The target was dihydrofolate reductase: MVELVSVAAVADNGVIGDDGELPWPSIPEDKRQYRDRTADHPVILGRTTFESMLDDLPGSAQIVLSRSVDSVEVDSARVAADVDEAVAIAESLDADTAYVIGGGAIYELFQPHVDRMALSRVHGEYEGDTTYPDWDEADWELIESTEYDRFTLEEWVRVDGEDDAEDADDPDDLTGAS

The starting antibody Fv, with VH and VL each numbered sequentially, was: VH: QVQLQESGPGLVKPSETLSLTCTVSGFPVNKRNRHWVRQAPGKGLEWLGVINIYGGTHYNTPFTSRLTISVDTSKNQFSLKLSSVTAADTAVYYCARSRAGAFDHWGQGTLVTVSS VL: EIVLTQSPDFQSVTPKEKVTITCRASQSVGNYLHWYQQKPDQSPKLLIKHATTLESGIPSRFSGSGSGTDFTLTINSLEAEDAATYYCQQSYRFPFTFGQGTKLEIK

Co-folded model of the target and the binder:
């Protein structure tokens, strides 16, 4: 079973991009954290994002979301038409974890399916045309936070519905007494 | 049903280590974030720290040098140690669990008095 | 760290009246803001989670509103049993913080 983790840098106002570029000046420490996190794992990304990274591809393998092409000319890359196919490809690679790295449409497509979010909260508000998808606060819990000069790195985990072992018979909320 | 219960000595001498254990029933101790919160007599609630589902910890800033939170999954327990205590550490100590950030279950609380 | 400031610190209230308690955060916490009731010699009890969601088993006279930095707890028809201290708490980032508390007493 592959754990799906979204990895994104997000401004205080939710912005992640402007005209296909990051709206803030380079943050080398965040880039190092991002590259170290993904280095030995497959990454899931959109075709436009993939093509922008061809000179320095992240991750051990790239799972490229596209419905318009069946393949790409990179040995480490595989094409998936949807979420289910992307997960199947990650499983075929014996991956424990696959990282969803964007862009905005891919974050939105995968948001219902990811188990964790690793968010670099870039300090400040920025103008931009692309935002990180909203999430329901009731579904997510902060488990880790690390402060850096330009950003705060946060780890969030999806909250499952089960509270008690006796209620494992049926999914969700059976310990609904809180 | 989910329950949490604090246990430990109610009296601790100054400069010693305050040590408390929270016994958890109704859920596996590592399934949710678990917290310690305290309340000095007549005062408000003060968050001390958390141990997350992976065993990582975060402590409130004043306590980073004195506080240790740990877990014993075999006993379904987690614990608090607060070193070098003074009279200012006299409080009711609560263990609690969070679910999506809200403290939905609390222990009864235990008064710890720091006195000679 | 995020400071939560409640108003008022204390209020003496008459049964059946509407009571409003506010909580202001020093920076946005989105909807990661929760309300608790604490009666004398008891543990805190969760009332409202995520700003507006009533916890199971809590009477419908309690409600929460707001987002970002400004939050309100409302008791629409106060009952004698509602005499207690009320706290807001944020879970947006560590360290988690509580407001200083609002004590309600019955006239």
């Amino acid at each position: 079973m592959v754990e799906l983790v979204s990895v994104a840098a997000v401004a205080d106002n939710g912005v992640i991009g402007d005209d296909g570029e990051l709206p803030w000046p380079s943050i080398p420490e965040d880039k190092r954290q991002y590259r170290d996190r993904t280095a030995d794992h497959p990454v899931i990304l959109g075709r436009t994002t993939f093509e922008s990274m061809l000179d320095d591809l992240p991750g051990s393998a790239q799972i490229v979301l596209s419905r318009s092409v069946d393949s790409v000319e990179v040995d480490s890359a595989r094409v998936a038409a949807d979420v289910d196919e992307a997960v199947a490809i990650a499983e075929s690679l014996d991956a424990d974890t696959a990282y969803v790295i964007g862009g905005g449409a891919i974050y939105e497509l995968f948001q219902p399916h990811v188990d964790r979010m690793a968010l670099s909260r870039v300090h400040g508000e920025y103008e931009g045309d692309t935002t990180y998808p909203d999430w329901d606060e009731a579904d997510w819990e902060l488990i880790e936070s690390t402060e850096y000069d330009r950003f705060t790195l946060e780890e969030w985990v999806r909250v499952d519905g089960e509270d008690d072992a006796e209620d494992a018979d049926d999914p969700d909320d059976l310990t609904g007494a809180s | 049903q989910v329950q949490l219960q604090e246990s430990g000595p109610g009296l601790v001498k100054p400069s010693e280590t305050l040590s408390l254990t929270c016994t958890v029933s109704g859920f596996p101790v590592n399934k949710r974030n678990r917290h310690w919160v305290r309340q000095a007599p007549g005062k408000g609630l003060e968050w001390l720290g958390v141990i997350n589902i992976y065993g990582g910890t975060h402590y409130n800033t004043p306590f980073t040098s004195r506080l240790t939170i740990s877990v014993d999954t075999s006993k379904n327990q987690f614990s608090l140690k607060l070193s070098s205590v003074t009279a200012a550490d006299t409080a009711v100590y609560y263990c609690a669990r969070s679910r999506a950030g809200a403290f939905d279950h609390w222990g009864q609380g235990t008064l710890v008095t720091v006195s000679s | 760290e995020i400071v939560l400031t409640q108003s008022p610190d204390f209020q003496s209230v008459t049964p059946k009246e509407k009571v409003t308690i506010t909580c202001r955060a020093s920076q946005s916490v989105g909807n990661y803001l929760h309300w608790y009731q604490q009666k004398p010699d008891q543990s805190p009890k969760l009332l409202i989670k995520h700003a507006t969601t009533l916890e199971s088993g809590i009477p419908s006279r309690f409600s929460g509103s707001g987002s970002g930095t400004d939050f309100t707890l409302t008791i629409n028809s106060l009952e004698a049993e509602d005499a207690a201290t009320y706290y807001c708490q944020q879970s947006y980032r560590f360290p988690f913080t509580f407001g200083q508390g609002t004590k309600l007493e019955i006239k």

All structures and effects on binding described here were predicted by computation, not measured.

The first candidate, VH Arg32Lys in CDR-H1, was predicted to bind far less tightly than the starting design. The arginine had formed a salt bridge with target Asp163 and a hydrogen bond to the backbone of target Asp160. Lysine kept the charge but yielded no reliable model of the complex, suggesting that arginine's reach and multiple hydrogen-bond donors mattered too.

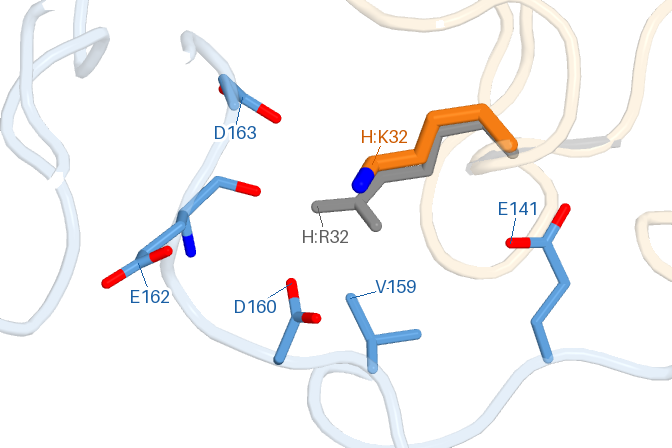
VH Arg32Lys is laid onto the earlier pose, with the old side chain gray, the new one orange, and target residues including Asp160 and Asp163 blue. Dashes in these pictures mark polar contacts in a single prediction; some don't hold up in repeat predictions, and the text doesn't count them.

With VH Asn52Glu in CDR-H2, the binder was predicted to fall far short of the starting design. Asparagine had rested against target Ile143 and hydrogen-bonded to its backbone and to target Glu144. The variant could not be placed with confidence, perhaps because glutamate removed a donor and brought negative charge next to an acidic residue.

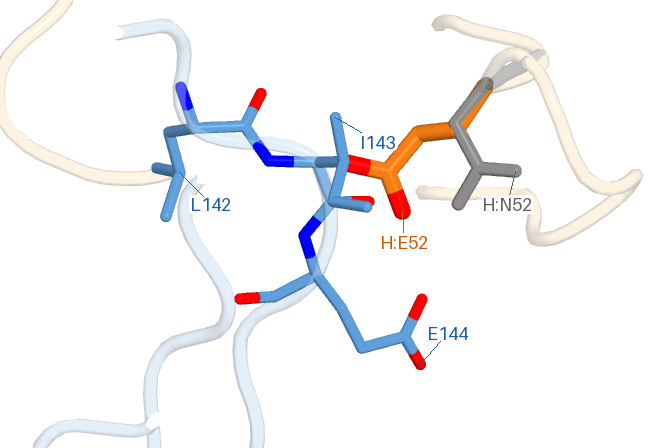
VH Asn52Glu is overlaid on the earlier pose beside target Leu142, Ile143 and Glu144.

When VL Tyr32Phe in CDR-L1 was modeled, the complex was greatly stabilized. Removing the hydroxyl cost a hydrogen bond to target Trp135, but the ring now lay against that residue as well as target Glu137 and Trp156, so a nonpolar group may have suited this patch better. Elsewhere, VH Gly101 and VL Arg93 gained hydrogen bonds to the target, while VH Asn33 and VH His58 gave up some contacts. This became the best design so far.

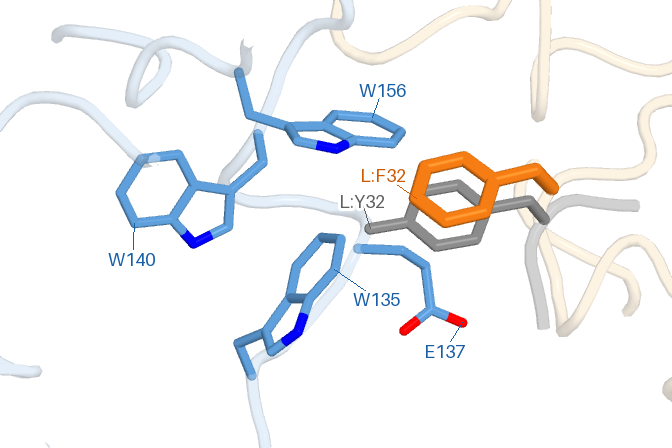
VL Tyr32Phe is shown with target Trp135, Glu137, Trp140 and Trp156.

The VH Asn33Gln candidate, altered in CDR-H1, was expected to bind about as tightly as the best design so far. The longer amide kept the contact with target Glu141 and the hydrogen bond to the backbone of target Leu142, while adding a hydrogen bond to that glutamate and packing against target Ile143. Contacts lost by VL Arg93 and VL Phe94 may have offset these gains, and asparagine was retained.

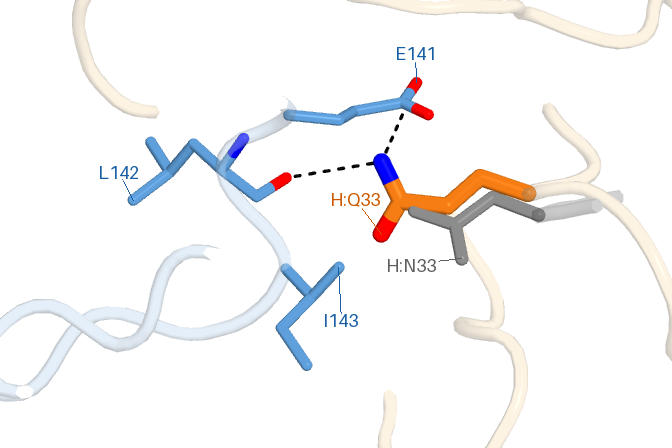
VH Asn33Gln is shown with target Glu141, Leu142 and Ile143.

With VH Asn52Met in place, the modeled binder greatly underperformed the best design so far. No dependable binding arrangement emerged. Methionine offered hydrophobic surface but no donor to replace asparagine's hydrogen bond to the backbone of target Ile143. Together with the glutamate result, this suggested that the CDR-H2 site favored a short, neutral amide.

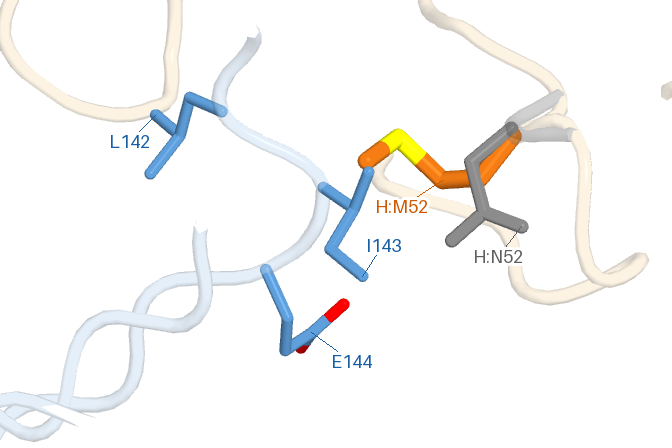
VH Asn52Met is laid onto the earlier pose near target Leu142, Ile143 and Glu144.

Modeling VH Gly101Tyr in CDR-H3 strongly destabilized the complex. Glycine had hydrogen-bonded to target Glu141 through its backbone, whereas the variant's position on the target was uncertain. A bulky ring may have crowded the site or changed a loop shape that depended on glycine's flexibility.

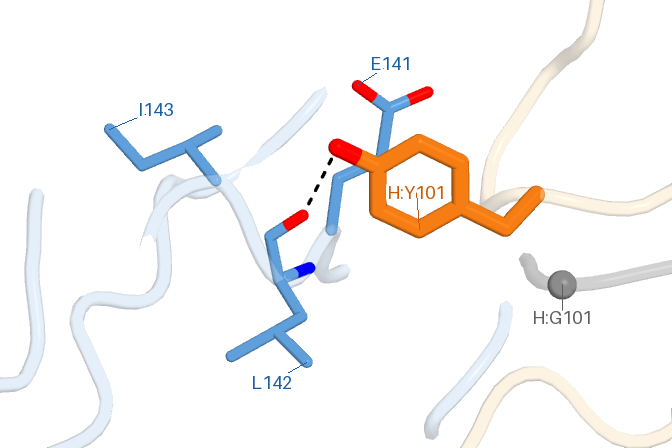
VH Gly101Tyr is shown with target Glu141, Leu142 and Ile143.

The VL Asn31Ser variant in CDR-L1 was predicted to bind more tightly than the best design so far. Both asparagine and serine sat against target Glu137, so the contacts did not explain the gain. Serine was carried forward alongside VL Phe32.

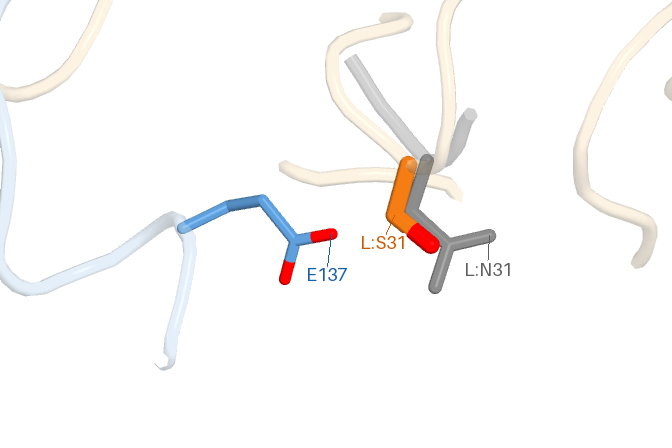
VL Asn31Ser is shown beside target Glu137.

With VL Phe94Ser in CDR-L3, the binder was computed to perform far worse than the best design so far. The ring had lain across target Leu142, Ile143 and Glu144, while the residue's backbone hydrogen-bonded to target Ser145. Serine gave no trustworthy complex, probably because a small polar group could not cover this partly hydrophobic strand.

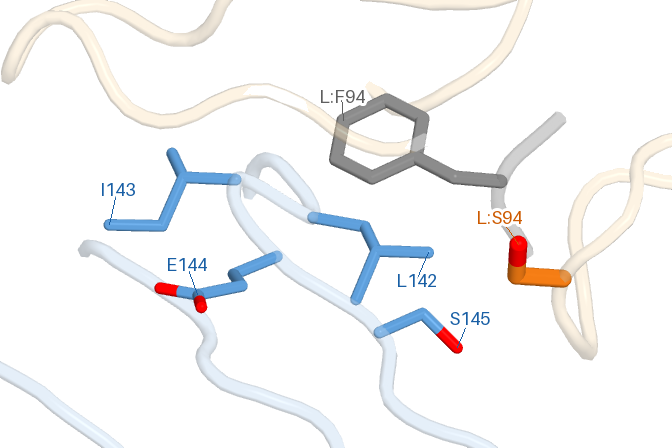
VL Phe94Ser is shown with target Leu142, Ile143, Glu144 and Ser145.

When VL Arg93Gln in CDR-L3 was modeled, the stability of the complex was essentially unaffected. Arginine had made salt bridges with target Glu147 and Glu154 and a hydrogen bond to target Thr152, whereas glutamine only grazed the surface. Salt bridges can contribute little once the cost of displacing water is paid, which may have been the case here. Arginine stayed.

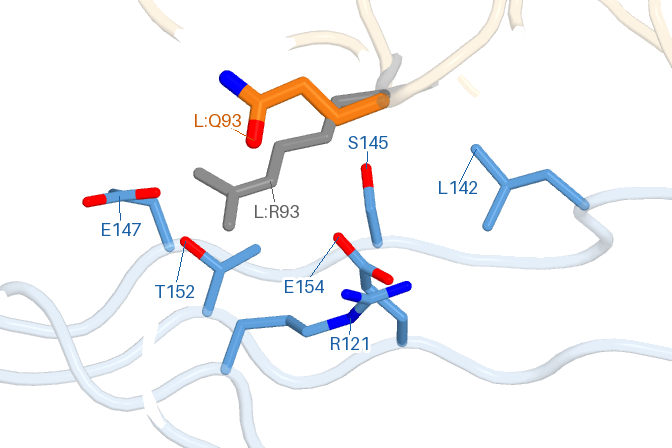
VL Arg93Gln is shown with target residues including Glu147, Thr152 and Glu154.

The VH Arg99Asn candidate in CDR-H3 was predicted to hold the target about as tightly as the best design so far. Arginine had leaned on target Val159 and hydrogen-bonded to the backbone of target Asp160, while asparagine merely brushed target Glu141 and Val159. The lost contacts were apparently dispensable, but the substitution offered no advantage and was not kept.

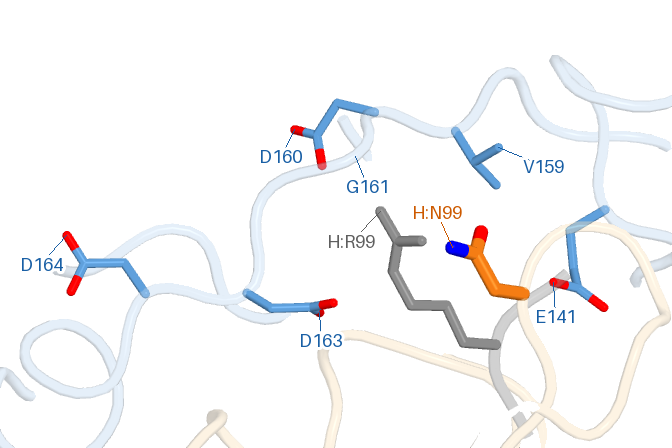
VH Arg99Asn is shown with target residues including Glu141, Val159 and Asp160.

With VL Phe96Lys in CDR-L3, the binder was predicted to trail the best design so far by a wide margin. Either side chain scarcely reached target Leu142, but VL Arg93 lost its contacts with target Thr152, and VL Phe94 lost its backbone hydrogen bond to target Ser145. The phenylalanine may therefore have supported the loop in a way that a flexible, charged side chain could not.

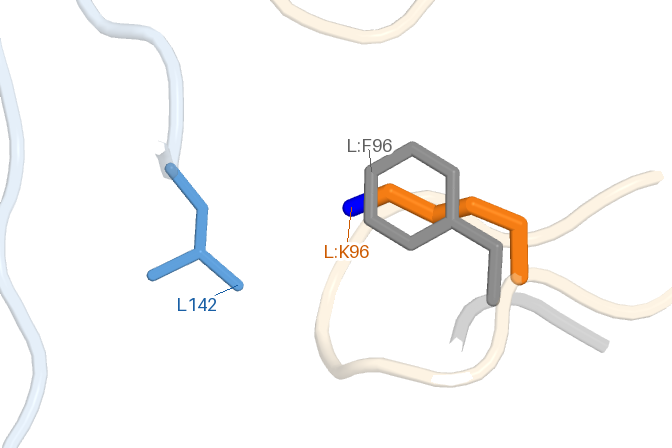
VL Phe96Lys is shown near target Leu142.

When VH Ser98Ile in CDR-H3 was modeled, the complex was severely destabilized. Serine had hydrogen-bonded to target Glu141, and the variant had no well-defined placement. Isoleucine lacks a hydroxyl, and its branched hydrocarbon probably made a poor neighbor for that carboxylate.

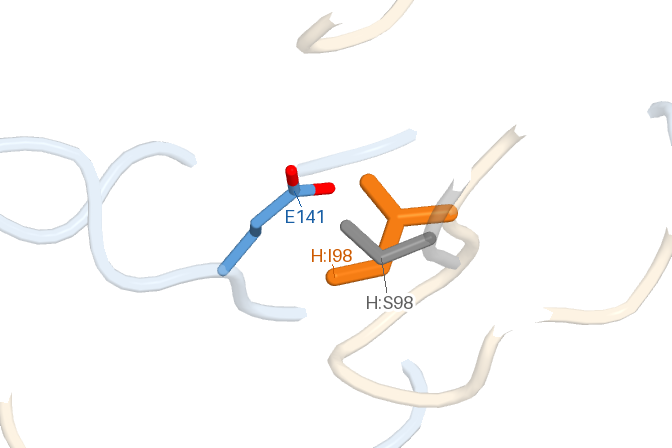
VH Ser98Ile is shown beside target Glu141.

The VH Tyr54Gln variant in CDR-H2 was expected to bind much less tightly than the best design so far. Tyrosine had pressed against target Ile143, but the glutamine model was too uncertain to assign contacts. A flexible amide likely could not replace the broad face that the ring presented to this hydrophobic residue.

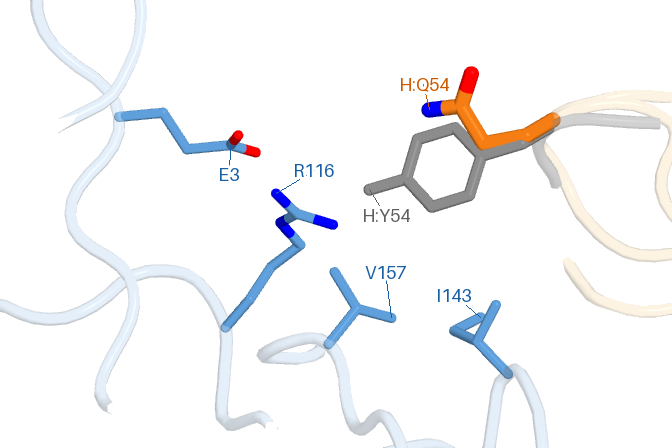
VH Tyr54Gln is overlaid on the earlier pose with target Glu3, Arg116, Ile143 and Val157.

With VL Phe32Leu in CDR-L1, the binder was predicted to outperform the best design so far. Leucine kept the packing against target Glu137 and Trp156 but no longer reached target Trp135. VL Ser31 traded its packing against target Glu137 for hydrogen bonding, VL His50 lost contact with that glutamate, and VH Tyr54 gained contact with target Arg116. The smaller nonpolar side chain may have let the loop settle more favorably, and it was kept.

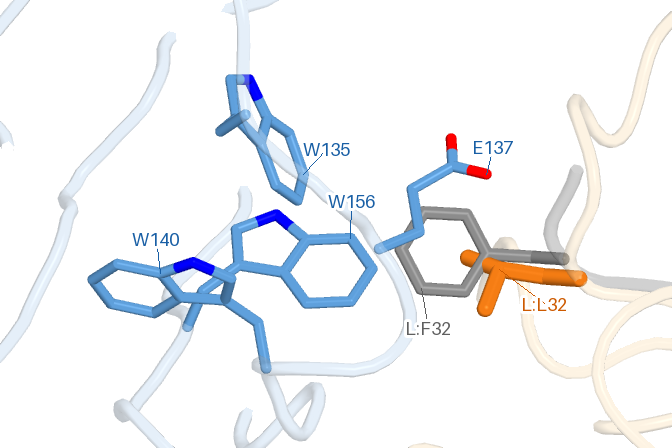
VL Phe32Leu is shown with target Trp135, Glu137, Trp140 and Trp156.

The best design overall carried VL Asn31Ser and VL Tyr32Leu and was predicted to bind far better than the start: VH: QVQLQESGPGLVKPSETLSLTCTVSGFPVNKRNRHWVRQAPGKGLEWLGVINIYGGTHYNTPFTSRLTISVDTSKNQFSLKLSSVTAADTAVYYCARSRAGAFDHWGQGTLVTVSS VL: EIVLTQSPDFQSVTPKEKVTITCRASQSVGSLLHWYQQKPDQSPKLLIKHATTLESGIPSRFSGSGSGTDFTLTINSLEAEDAATYYCQQSYRFPFTFGQGTKLEIK

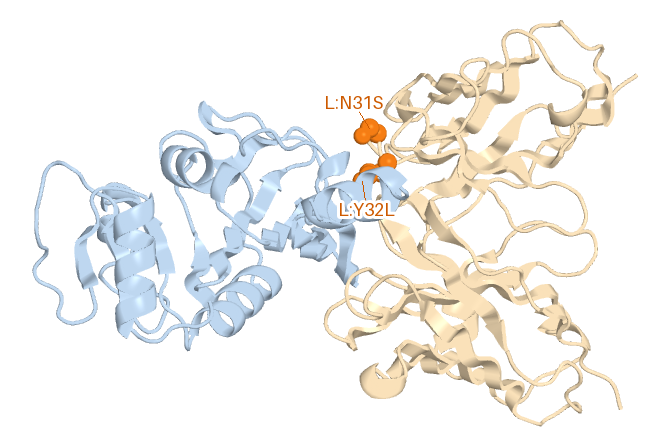
The whole final complex is shown with the target pale blue, the binder pale orange, and side chains differing from the start as orange spheres.

The predictions favored a binder that met the target strand from Glu141 to Ser145 with compact hydrogen-bonding residues and aromatic rings. VH Asn52, Ser98 and Gly101 supplied hydrogen bonds, either amide served at VH position 33, and VH Tyr54 and VL Phe94 provided the packing, with VL Phe96 apparently supporting its loop. Near target Asp160 and Asp163, VH position 32 favored arginine over lysine. Around target Glu137 and Trp156, the models preferred serine at VL position 31 and a nonpolar side chain at VL position 32, with leucine ahead of phenylalanine and both well ahead of tyrosine.

VL Arg93 and VH Arg99 tolerated neutral amides despite their contacts, so a visible interaction did not always mark an essential residue. The predictions argued against enlarging VH Asn52, Ser98 or Gly101, and against replacing the rings of VH Tyr54, VL Phe94 or VL Phe96 with polar or charged side chains.